# A nanobody against the flagellar protein FliS, one step at a time

The target is the flagellar protein FliS from a Planctomycetales bacterium, and the binder is a nanobody.

Target sequence: MVEAYSTQEANSWTRIEMLIELYDATIAALEDARDAQRENRESDLYSHLLRGNRLMFGIIAGINRDVSEIGGDIERLCLFVVSCIRERNLDPAIKVLQTLRDGFEGIREQAIELERQGEVPDLSTDTSLISVA

Starting nanobody, the first parent sequence: EVQLVESGGGLVQPGGSLRLSCTASGMTNDFYSMGWYRQAPGNQRELAATILGDIYPKYADSVKGRFTISRDKNTVYLQMNSLKPEDTAVYYCHLEQLLSIGSSSDYWGQGTQVTVSS

In silico complex, binder last:
Amino acid sequence: MVEAYSTQEANSWTRIEMLIELYDATIAALEDARDAQRENRESDLYSHLLRGNRLMFGIIAGINRDVSEIGGDIERLCLFVVSCIRERNLDPAIKVLQTLRDGFEGIREQAIELERQGEVPDLSTDTSLISVA
Amino acid sequence: EVQLVESGGGLVQPGGSLRLSCTASGMTNDFYSMGWYRQAPGNQRELAATILGDIYPKYADSVKGRFTISRDKNTVYLQMNSLKPEDTAVYYCHLEQLLSIGSSSDYWGQGTQVTVSS
């Protein structure tokens, strides 16, 4: 296990961290939009909505629904968020994104806890293998 | 290991109501969907209703407007109203847990008979 952290598994964990960062950026954009909306700052609102919408496009493009029913459900929730952005109905959009983000964070946290329990300090990073494990 | 404890079901006349429940334990994280699939004799198992987290219910077209799924923590409920003979089936509690991007596991209950007949 040690030095042999699977390359495919390492890529999977790196991808989940990047995905969480993408969710965080999107939530921040929509929170900024909501603040601008509440303060009647129209130019800022438009800018933040565009940024949020573009980030949602990135999230949707990365969804792989072929391998699980949950992937399809996530896609549909993300499309709901896009509709919310179009309608400037930001509270439900932010709630959905936060829920999804927290779900992925739980997966990331579980992976860290399993590593701590099973071991040794791996390098703090990455057990790999060429072929997947 | 994930375990599912089902309750509810039974015999009811057309137009009646039943409520199913399913409580899950043993999940490794909170990122899972739960609900029911149903299987009538001679047919394939099909979706009836599922809910991801507590925010995304999904229904088969044949039950929309009549069935309502809801979740309280690790227990989901299926309220079945205006039942029809076509709803007669074994209803299986189902849980799908997301393990990583693109990887999940499925778990099934033992099934609960719902019979709608005069």

Residues are numbered sequentially along each chain as shown, not by an antibody scheme. Both the structures and the binding changes below were computed with a structure prediction model; nothing was measured in the lab.

Step 1. Three substitutions were made together: T28S and N29E in CDR1, and S104D in CDR3. The variant fell far behind in the prediction, and the parent sequence was kept. In the parent, T28 lay loosely near target Q110, N29 near target G106 and I107, and S104 near target V67 and S68. The model could not place the variant with confidence, so its new contacts are unknown. One plausible contributor is charge: D104 would bring a negative side chain to a stretch of the target that already holds D66 and E69. The three changes were not separated, so none can be blamed alone.

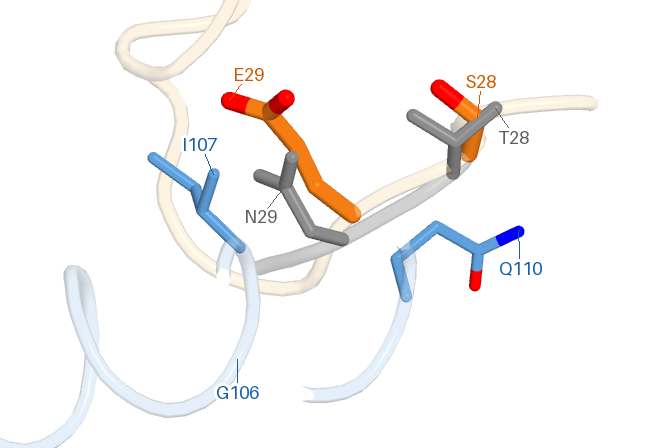
Close-up of substitutions N29E and T28S, laid onto the earlier design's pose near target G106, I107 and Q110, with the old side chains gray, the new ones orange and the target's residues blue. Here and below, any dashes link polar atoms that lie close in one sampled model; the text goes by what most predictions agree on, which may be fewer bonds.

Step 2. The substitutions were Y32I in CDR1, with E96M and L98K in CDR3. Computed binding went down by a large margin, and the parent sequence stayed as it was. Binder E96 had used its side chain to hydrogen-bond to the backbone of target E69 and I70, while binder L98 sat against target I70, F104 and I107. Y32 had only a loose contact with I70. No reliable placement came back for the variant. The likely trouble is a mismatch of polarity: M96 cannot replace the hydrogen bonds of E96, and K98 would put a charge among nonpolar side chains. How much each substitution cost is not known.

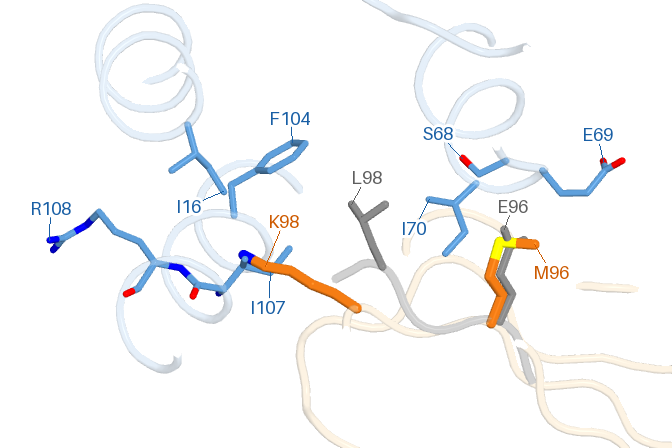
Close-up of substitutions E96M and L98K, laid onto the earlier design's pose near target E69, I70, F104 and I107.

Step 3. Y56L in CDR2 was combined with I101L and S103G in CDR3. The trio was predicted to be harmless, leaving computed binding about level, and the parent sequence was not replaced. L56 kept the contacts of Y56 with target D73, R76 and L77. L101 held on to target R15, I16 and L19 and also reached F104. Position 103 had no steady contact before or after. Elsewhere, binder N29 gained I107 and S100 gained A111, while F31 lost L100 and L98 lost I70. A fair inference is that these gains and losses roughly cancelled, since the new side chains were still nonpolar where they met the target.

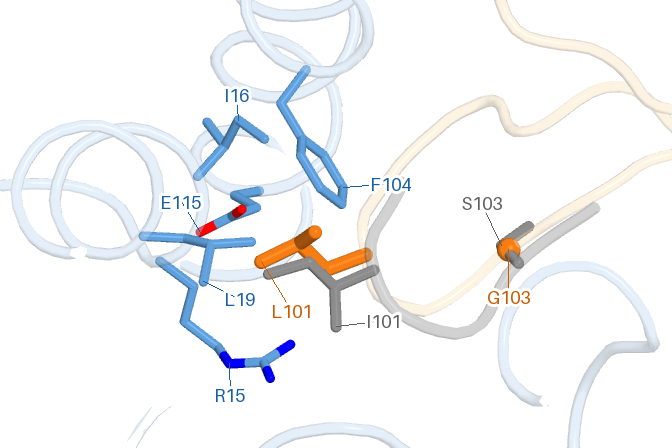
Close-up of substitutions I101L and S103G near target R15, I16, L19 and F104.

Step 4. Y56L was tried again, this time with S104A and D106S in CDR3. This combination came out ahead in the prediction, so L56, A104 and S106 were all carried into the new parent sequence. L56 again rested against target D73, R76 and L77, just as Y56 had. A104 stayed loosely near target S68 but no longer near V67, and position 106 had no steady contact with either residue. Binder N29 gained I107, S100 gained A111, and E96 gained S68. The first two of these gains had also appeared in step 3 without a clear benefit, so the contacts do not show where the improvement came from. Credit belongs to the group.

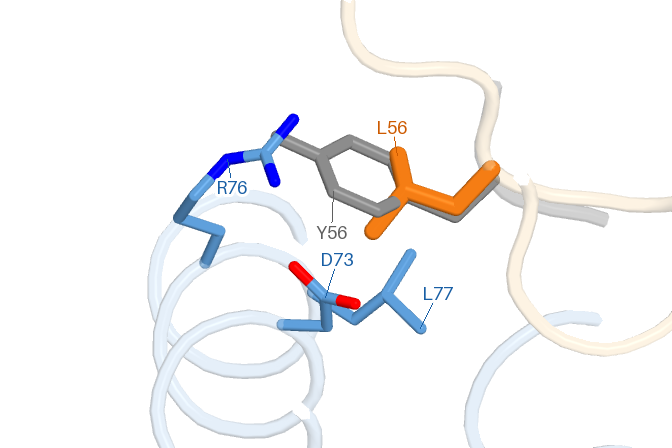
Close-up of substitution Y56L near target D73, R76 and L77.

Step 5. The substitutions were I55Y in CDR2, with L98V and I101F in CDR3. The variant came out behind in the prediction, and the parent sequence from step 4 was retained. Y55 kept the contact of I55 with target T99. V98 still met I70 and I107 but lost F104, and F101 kept R15 and L19 but lost I16. Binder L56 also let go of D73. Size offers a partial explanation: V is shorter than L, which fits the lost contact with F104. The step alone cannot say which of the three substitutions did the most damage.

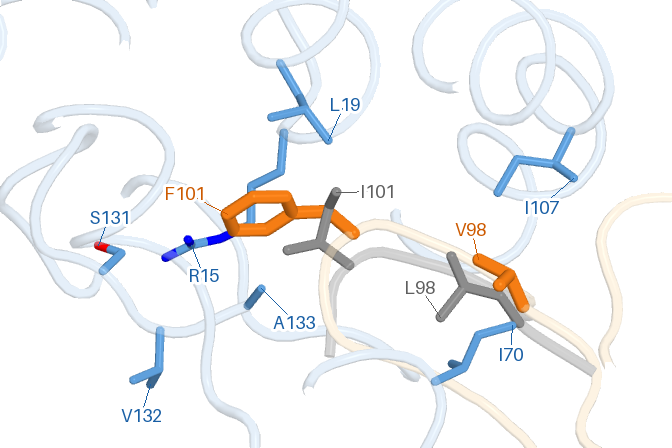
Close-up of substitutions I101F and L98V near target R15, L19, I70 and I107.

Step 6. I101F was then tested alone. It was predicted to be harmful, and I101 stayed in the parent sequence. I101 had been set against target R15, I16 and L19; F101 kept only L19 from that group and picked up I130 instead. The loss of I16 was shared with step 5. The larger, flat ring of F probably suited this spot less well than the compact, branched side chain of I. Because nothing else was changed, this cost can be assigned to I101F itself.

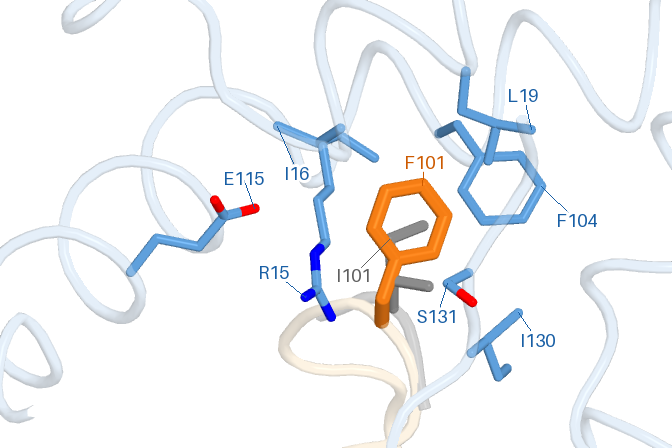
Close-up of substitution I101F near target R15, I16, L19 and I130.

Step 7. K58P in CDR2 was joined by L98N and L99D in CDR3. Computed binding dropped steeply, and the parent sequence was left unchanged. Binder K58 had formed salt bridges with target E69 and D73, though it also lay close to the like-charged R76. L98 had covered target I70, F104 and I107, and L99 had sat loosely by I107, Q110, A111 and L114. The variant had no dependable placement. P58 carries no charge with which to form those salt bridges, and N98 and D99 are polar replacements facing largely nonpolar neighbors, so a loss is easy to rationalize. The shares of the three remain unknown.

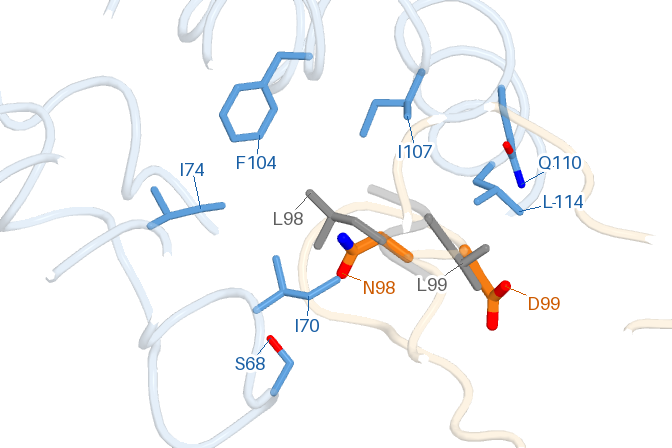
Close-up of substitutions L98N and L99D, laid onto the earlier design's pose near target I70, F104, I107, Q110 and L114.

Step 8. A single substitution, S33N, was made in CDR1. It came out behind in the prediction, and S33 was retained. On paper the change looked favorable: N33 kept the contact of S33 with target I70 and added a hydrogen bond to target D73. The listed contacts therefore do not explain the decline. The useful lesson is that an added hydrogen bond is no guarantee of better predicted binding.

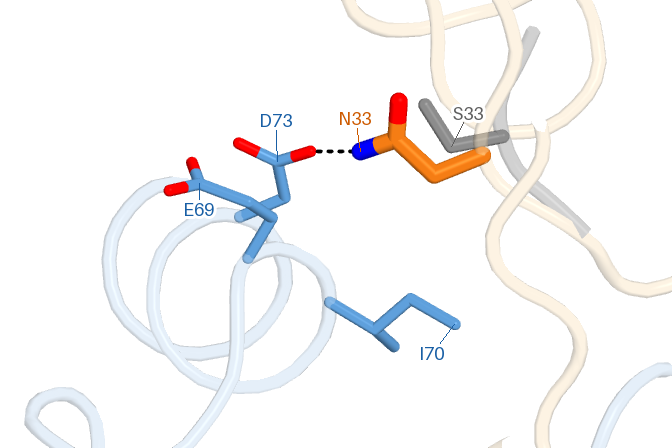
Close-up of substitution S33N near target E69, I70 and D73.

Step 9. L99V, in CDR3, was made alone. Computed binding showed no clear change, and the parent sequence kept L99. Both side chains lay loosely beside target I107, Q110, A111 and L114. Away from the substitution, binder I55 gained L77, while T28 lost its hydrogen bond to Q110 and E96 lost S68. L and V are both nonpolar and this contact was loose to begin with, which may be why the shorter side chain made little difference.

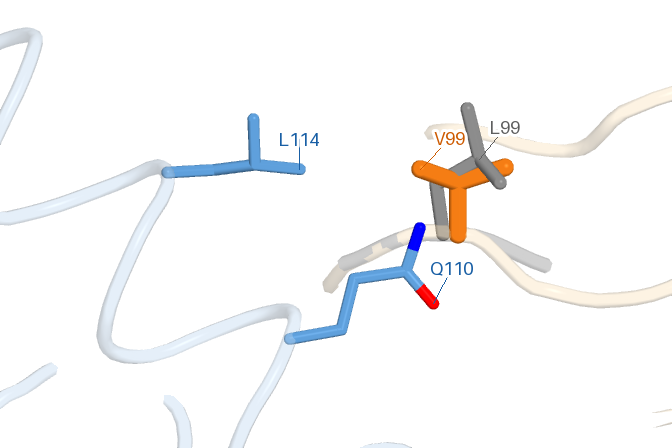
Close-up of substitution L99V near target Q110 and L114.

Step 10. Three CDR1 substitutions were combined: T28Q, N29Y and F31L. The result was a drop in computed binding, and the parent sequence was kept. Q28 stayed near target Q110 but lost the hydrogen bond T28 had made there. Y29 kept the hydrogen bond of N29 to Q110 and spread over G106, I107 and Q110. F31 had covered target I74, G103, F104 and I107; L31 retained only G103. The smaller, non-aromatic L probably could not cover the surface that F had. That is the clearest loss, but the step did not isolate it.

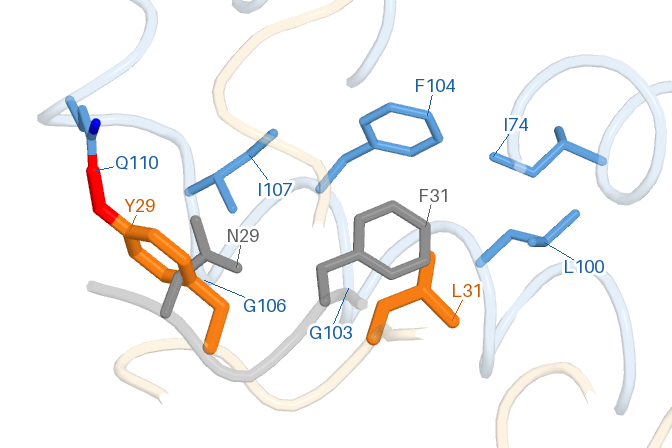
Close-up of substitutions F31L and N29Y near target I74, G103, F104, I107 and Q110.

Step 11. Position 99 in CDR3 was revisited with L99W. This substitution was predicted to be harmful, and L99 remained in the parent sequence. L99 had brushed target I107, Q110, A111 and L114, whereas W99 pressed firmly against Q110. More contact at one residue did not bring better computed binding. W is much bulkier than L, and it may have been too large for this place; the smaller V in step 9 had been tolerated.

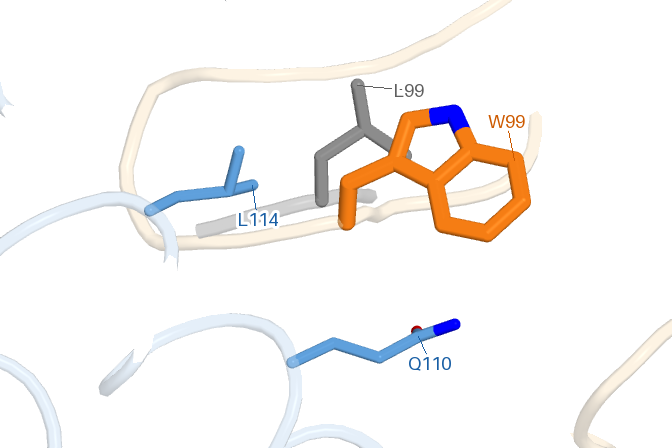
Close-up of substitution L99W near target Q110 and L114.

Step 12. F31W and S33W in CDR1 were combined with L56V in CDR2. The variant ended far behind in the prediction, and the parent sequence did not change. F31 had covered target I74, G103, F104 and I107, S33 had touched I70, and L56 had rested against D73, R76 and L77. The model gave no trustworthy placement for the replacements. Crowding is a reasonable suspicion, above all at position 33, where a very small side chain was exchanged for the largest one. The separate effects cannot be read from this step.

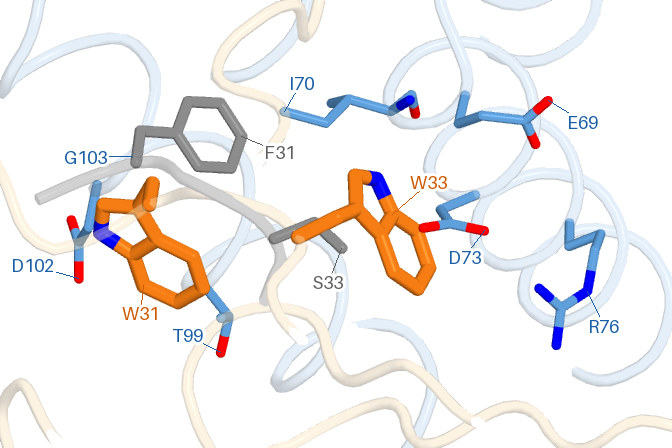
Close-up of substitutions F31W and S33W, laid onto the earlier design's pose near target I70, D73, T99 and G103.

Step 13. L56F was made alone in CDR2. It came out ahead in the prediction, and F56 entered the new parent sequence. L56 had rested against target D73, R76 and L77. F56 kept L77, gave up the two charged residues, and took on V96 and T99. A likely reason is that the larger nonpolar ring was better matched to these less polar neighbors. As a single substitution, L56F can be credited with the gain over L56.

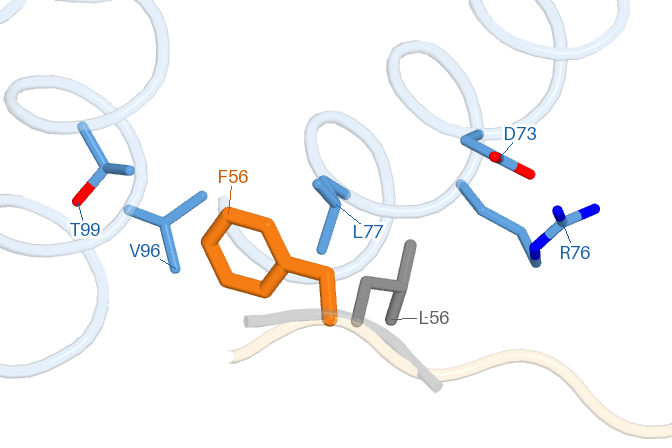
Close-up of substitution L56F near target D73, R76, L77, V96 and T99.

Step 14. L98Y was made alone in CDR3. Computed binding went up again, and Y98 was carried forward in the parent sequence. Y98 kept the contacts of L98 with target I70, F104 and I107 and added I74. The only listed loss was the contact between binder S33 and I70. The larger aromatic side chain probably covered more of this mostly nonpolar patch, which fits the poorer results of the groups containing K98, V98 or N98.

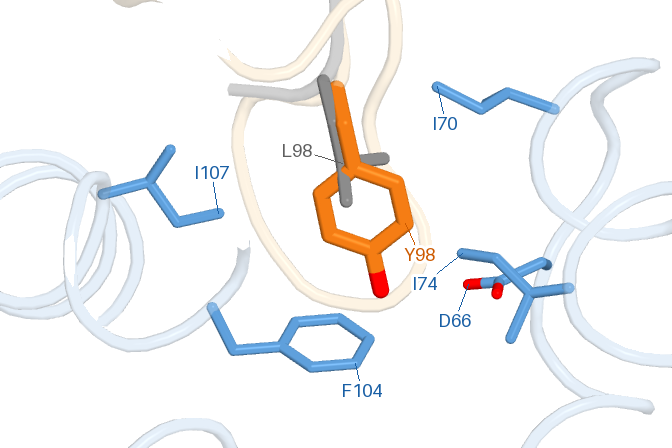
Close-up of substitution L98Y near target I70, I74, F104 and I107.

Step 15. N29V in CDR1, I55L in CDR2 and I101L in CDR3 were made together. Computed binding fell by a large margin, and the parent sequence was retained. V29 kept I107 but lost the hydrogen bond of N29 to target Q110. L55 still met T99, and L101 kept R15, I16 and L19 while adding F104. Binder F56 lost V96. V has no polar side-chain group to replace that of N, so the lost hydrogen bond may have contributed. Even so, the listed changes look too modest to explain so large a fall.

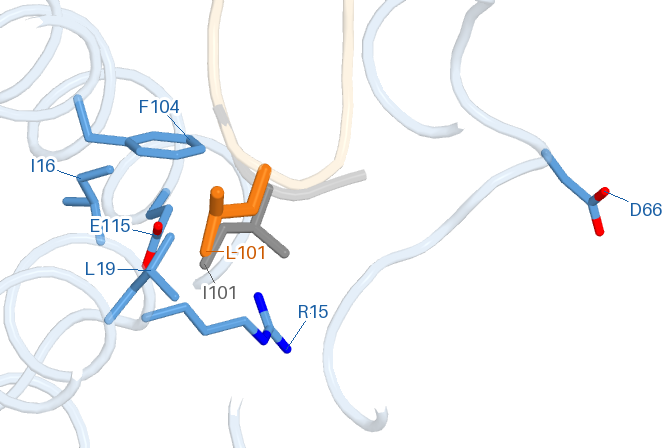
Close-up of substitution I101L near target R15, I16, L19 and F104.

Step 16. G102R was made alone in CDR3. It came out behind in the prediction, and G102 was kept. G102 had lain loosely near target D66 and V67; R102 instead pressed against target R15, placing two positive charges close together. There were gains elsewhere: S33 regained I70, L99 made a hydrogen bond to Q110 through its own backbone, and I101 reached F104. Against these, N29 lost its hydrogen bond to Q110 and I101 lost L19. Repulsion between R102 and R15 is a plausible reason for the decline.

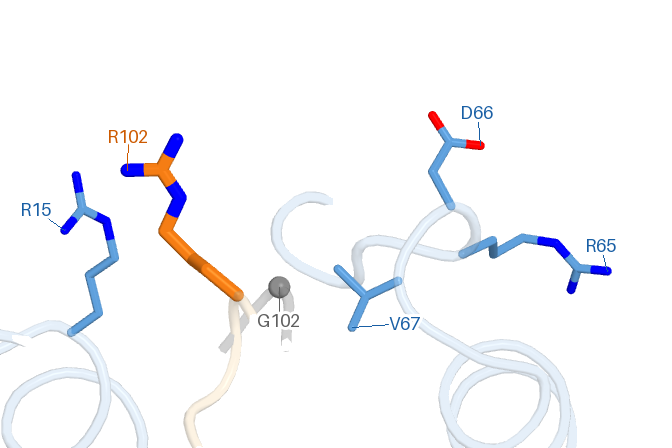
Close-up of substitution G102R near target R15, D66 and V67.

The best design overall was the parent sequence established in step 14. It differs from the start by Y56F, L98Y, S104A and D106S, and its computed binding was far better than that of the starting nanobody. The model was only moderately confident in its interface.

Final nanobody: EVQLVESGGGLVQPGGSLRLSCTASGMTNDFYSMGWYRQAPGNQRELAATILGDIFPKYADSVKGRFTISRDKNTVYLQMNSLKPEDTAVYYCHLEQYLSIGSASSYWGQGTQVTVSS

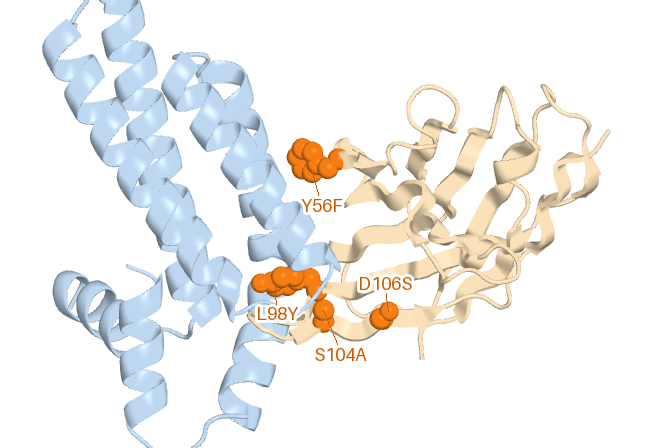
The whole final complex, with the target in pale blue, the binder in pale orange, and the side chains that differ from the start shown as orange spheres.

What this target wants from a binder, as far as the predictions show, is a nonpolar center with a few well-placed polar contacts around it. At the center, target I70, I74, F104 and I107 favor a large aromatic side chain at binder position 98. Y98 beat L98 directly, while K, N and V there appeared only in groups that lost ground. F31 covers part of the same patch and is best kept, although L31 and W31 were never tested alone.

Beside it, target L77, V96 and T99 favor F at position 56. F56 beat L56 directly, but it was never compared directly with the original Y56. At position 101, I suits target R15, I16 and L19. F was predicted to be worse there even alone, and L gave mixed results in company.

The polar contacts deserve care. K58 can pair with target E69 and D73, and E96 can hydrogen-bond to the backbone of E69 and I70. Each was replaced only once, within a group that fell far behind, so keeping them is sensible but not proven necessary. N29 is also worth keeping for its hydrogen bond to target Q110, with the same reservation about grouped substitutions.

The predictions also favor restraint about size and charge. Position 33 should stay small: N was worse alone, and W was part of a large loss. Position 99 tolerated V but not W. At position 102, G is preferable to R, which came too close to target R15. Near target V67 and S68, A104 belonged to a successful group and D104 to a failed one, so a small uncharged residue is the safer choice. Above all, a new contact should not be taken as a gain in itself, since S33N and L99W both added one and still came out behind.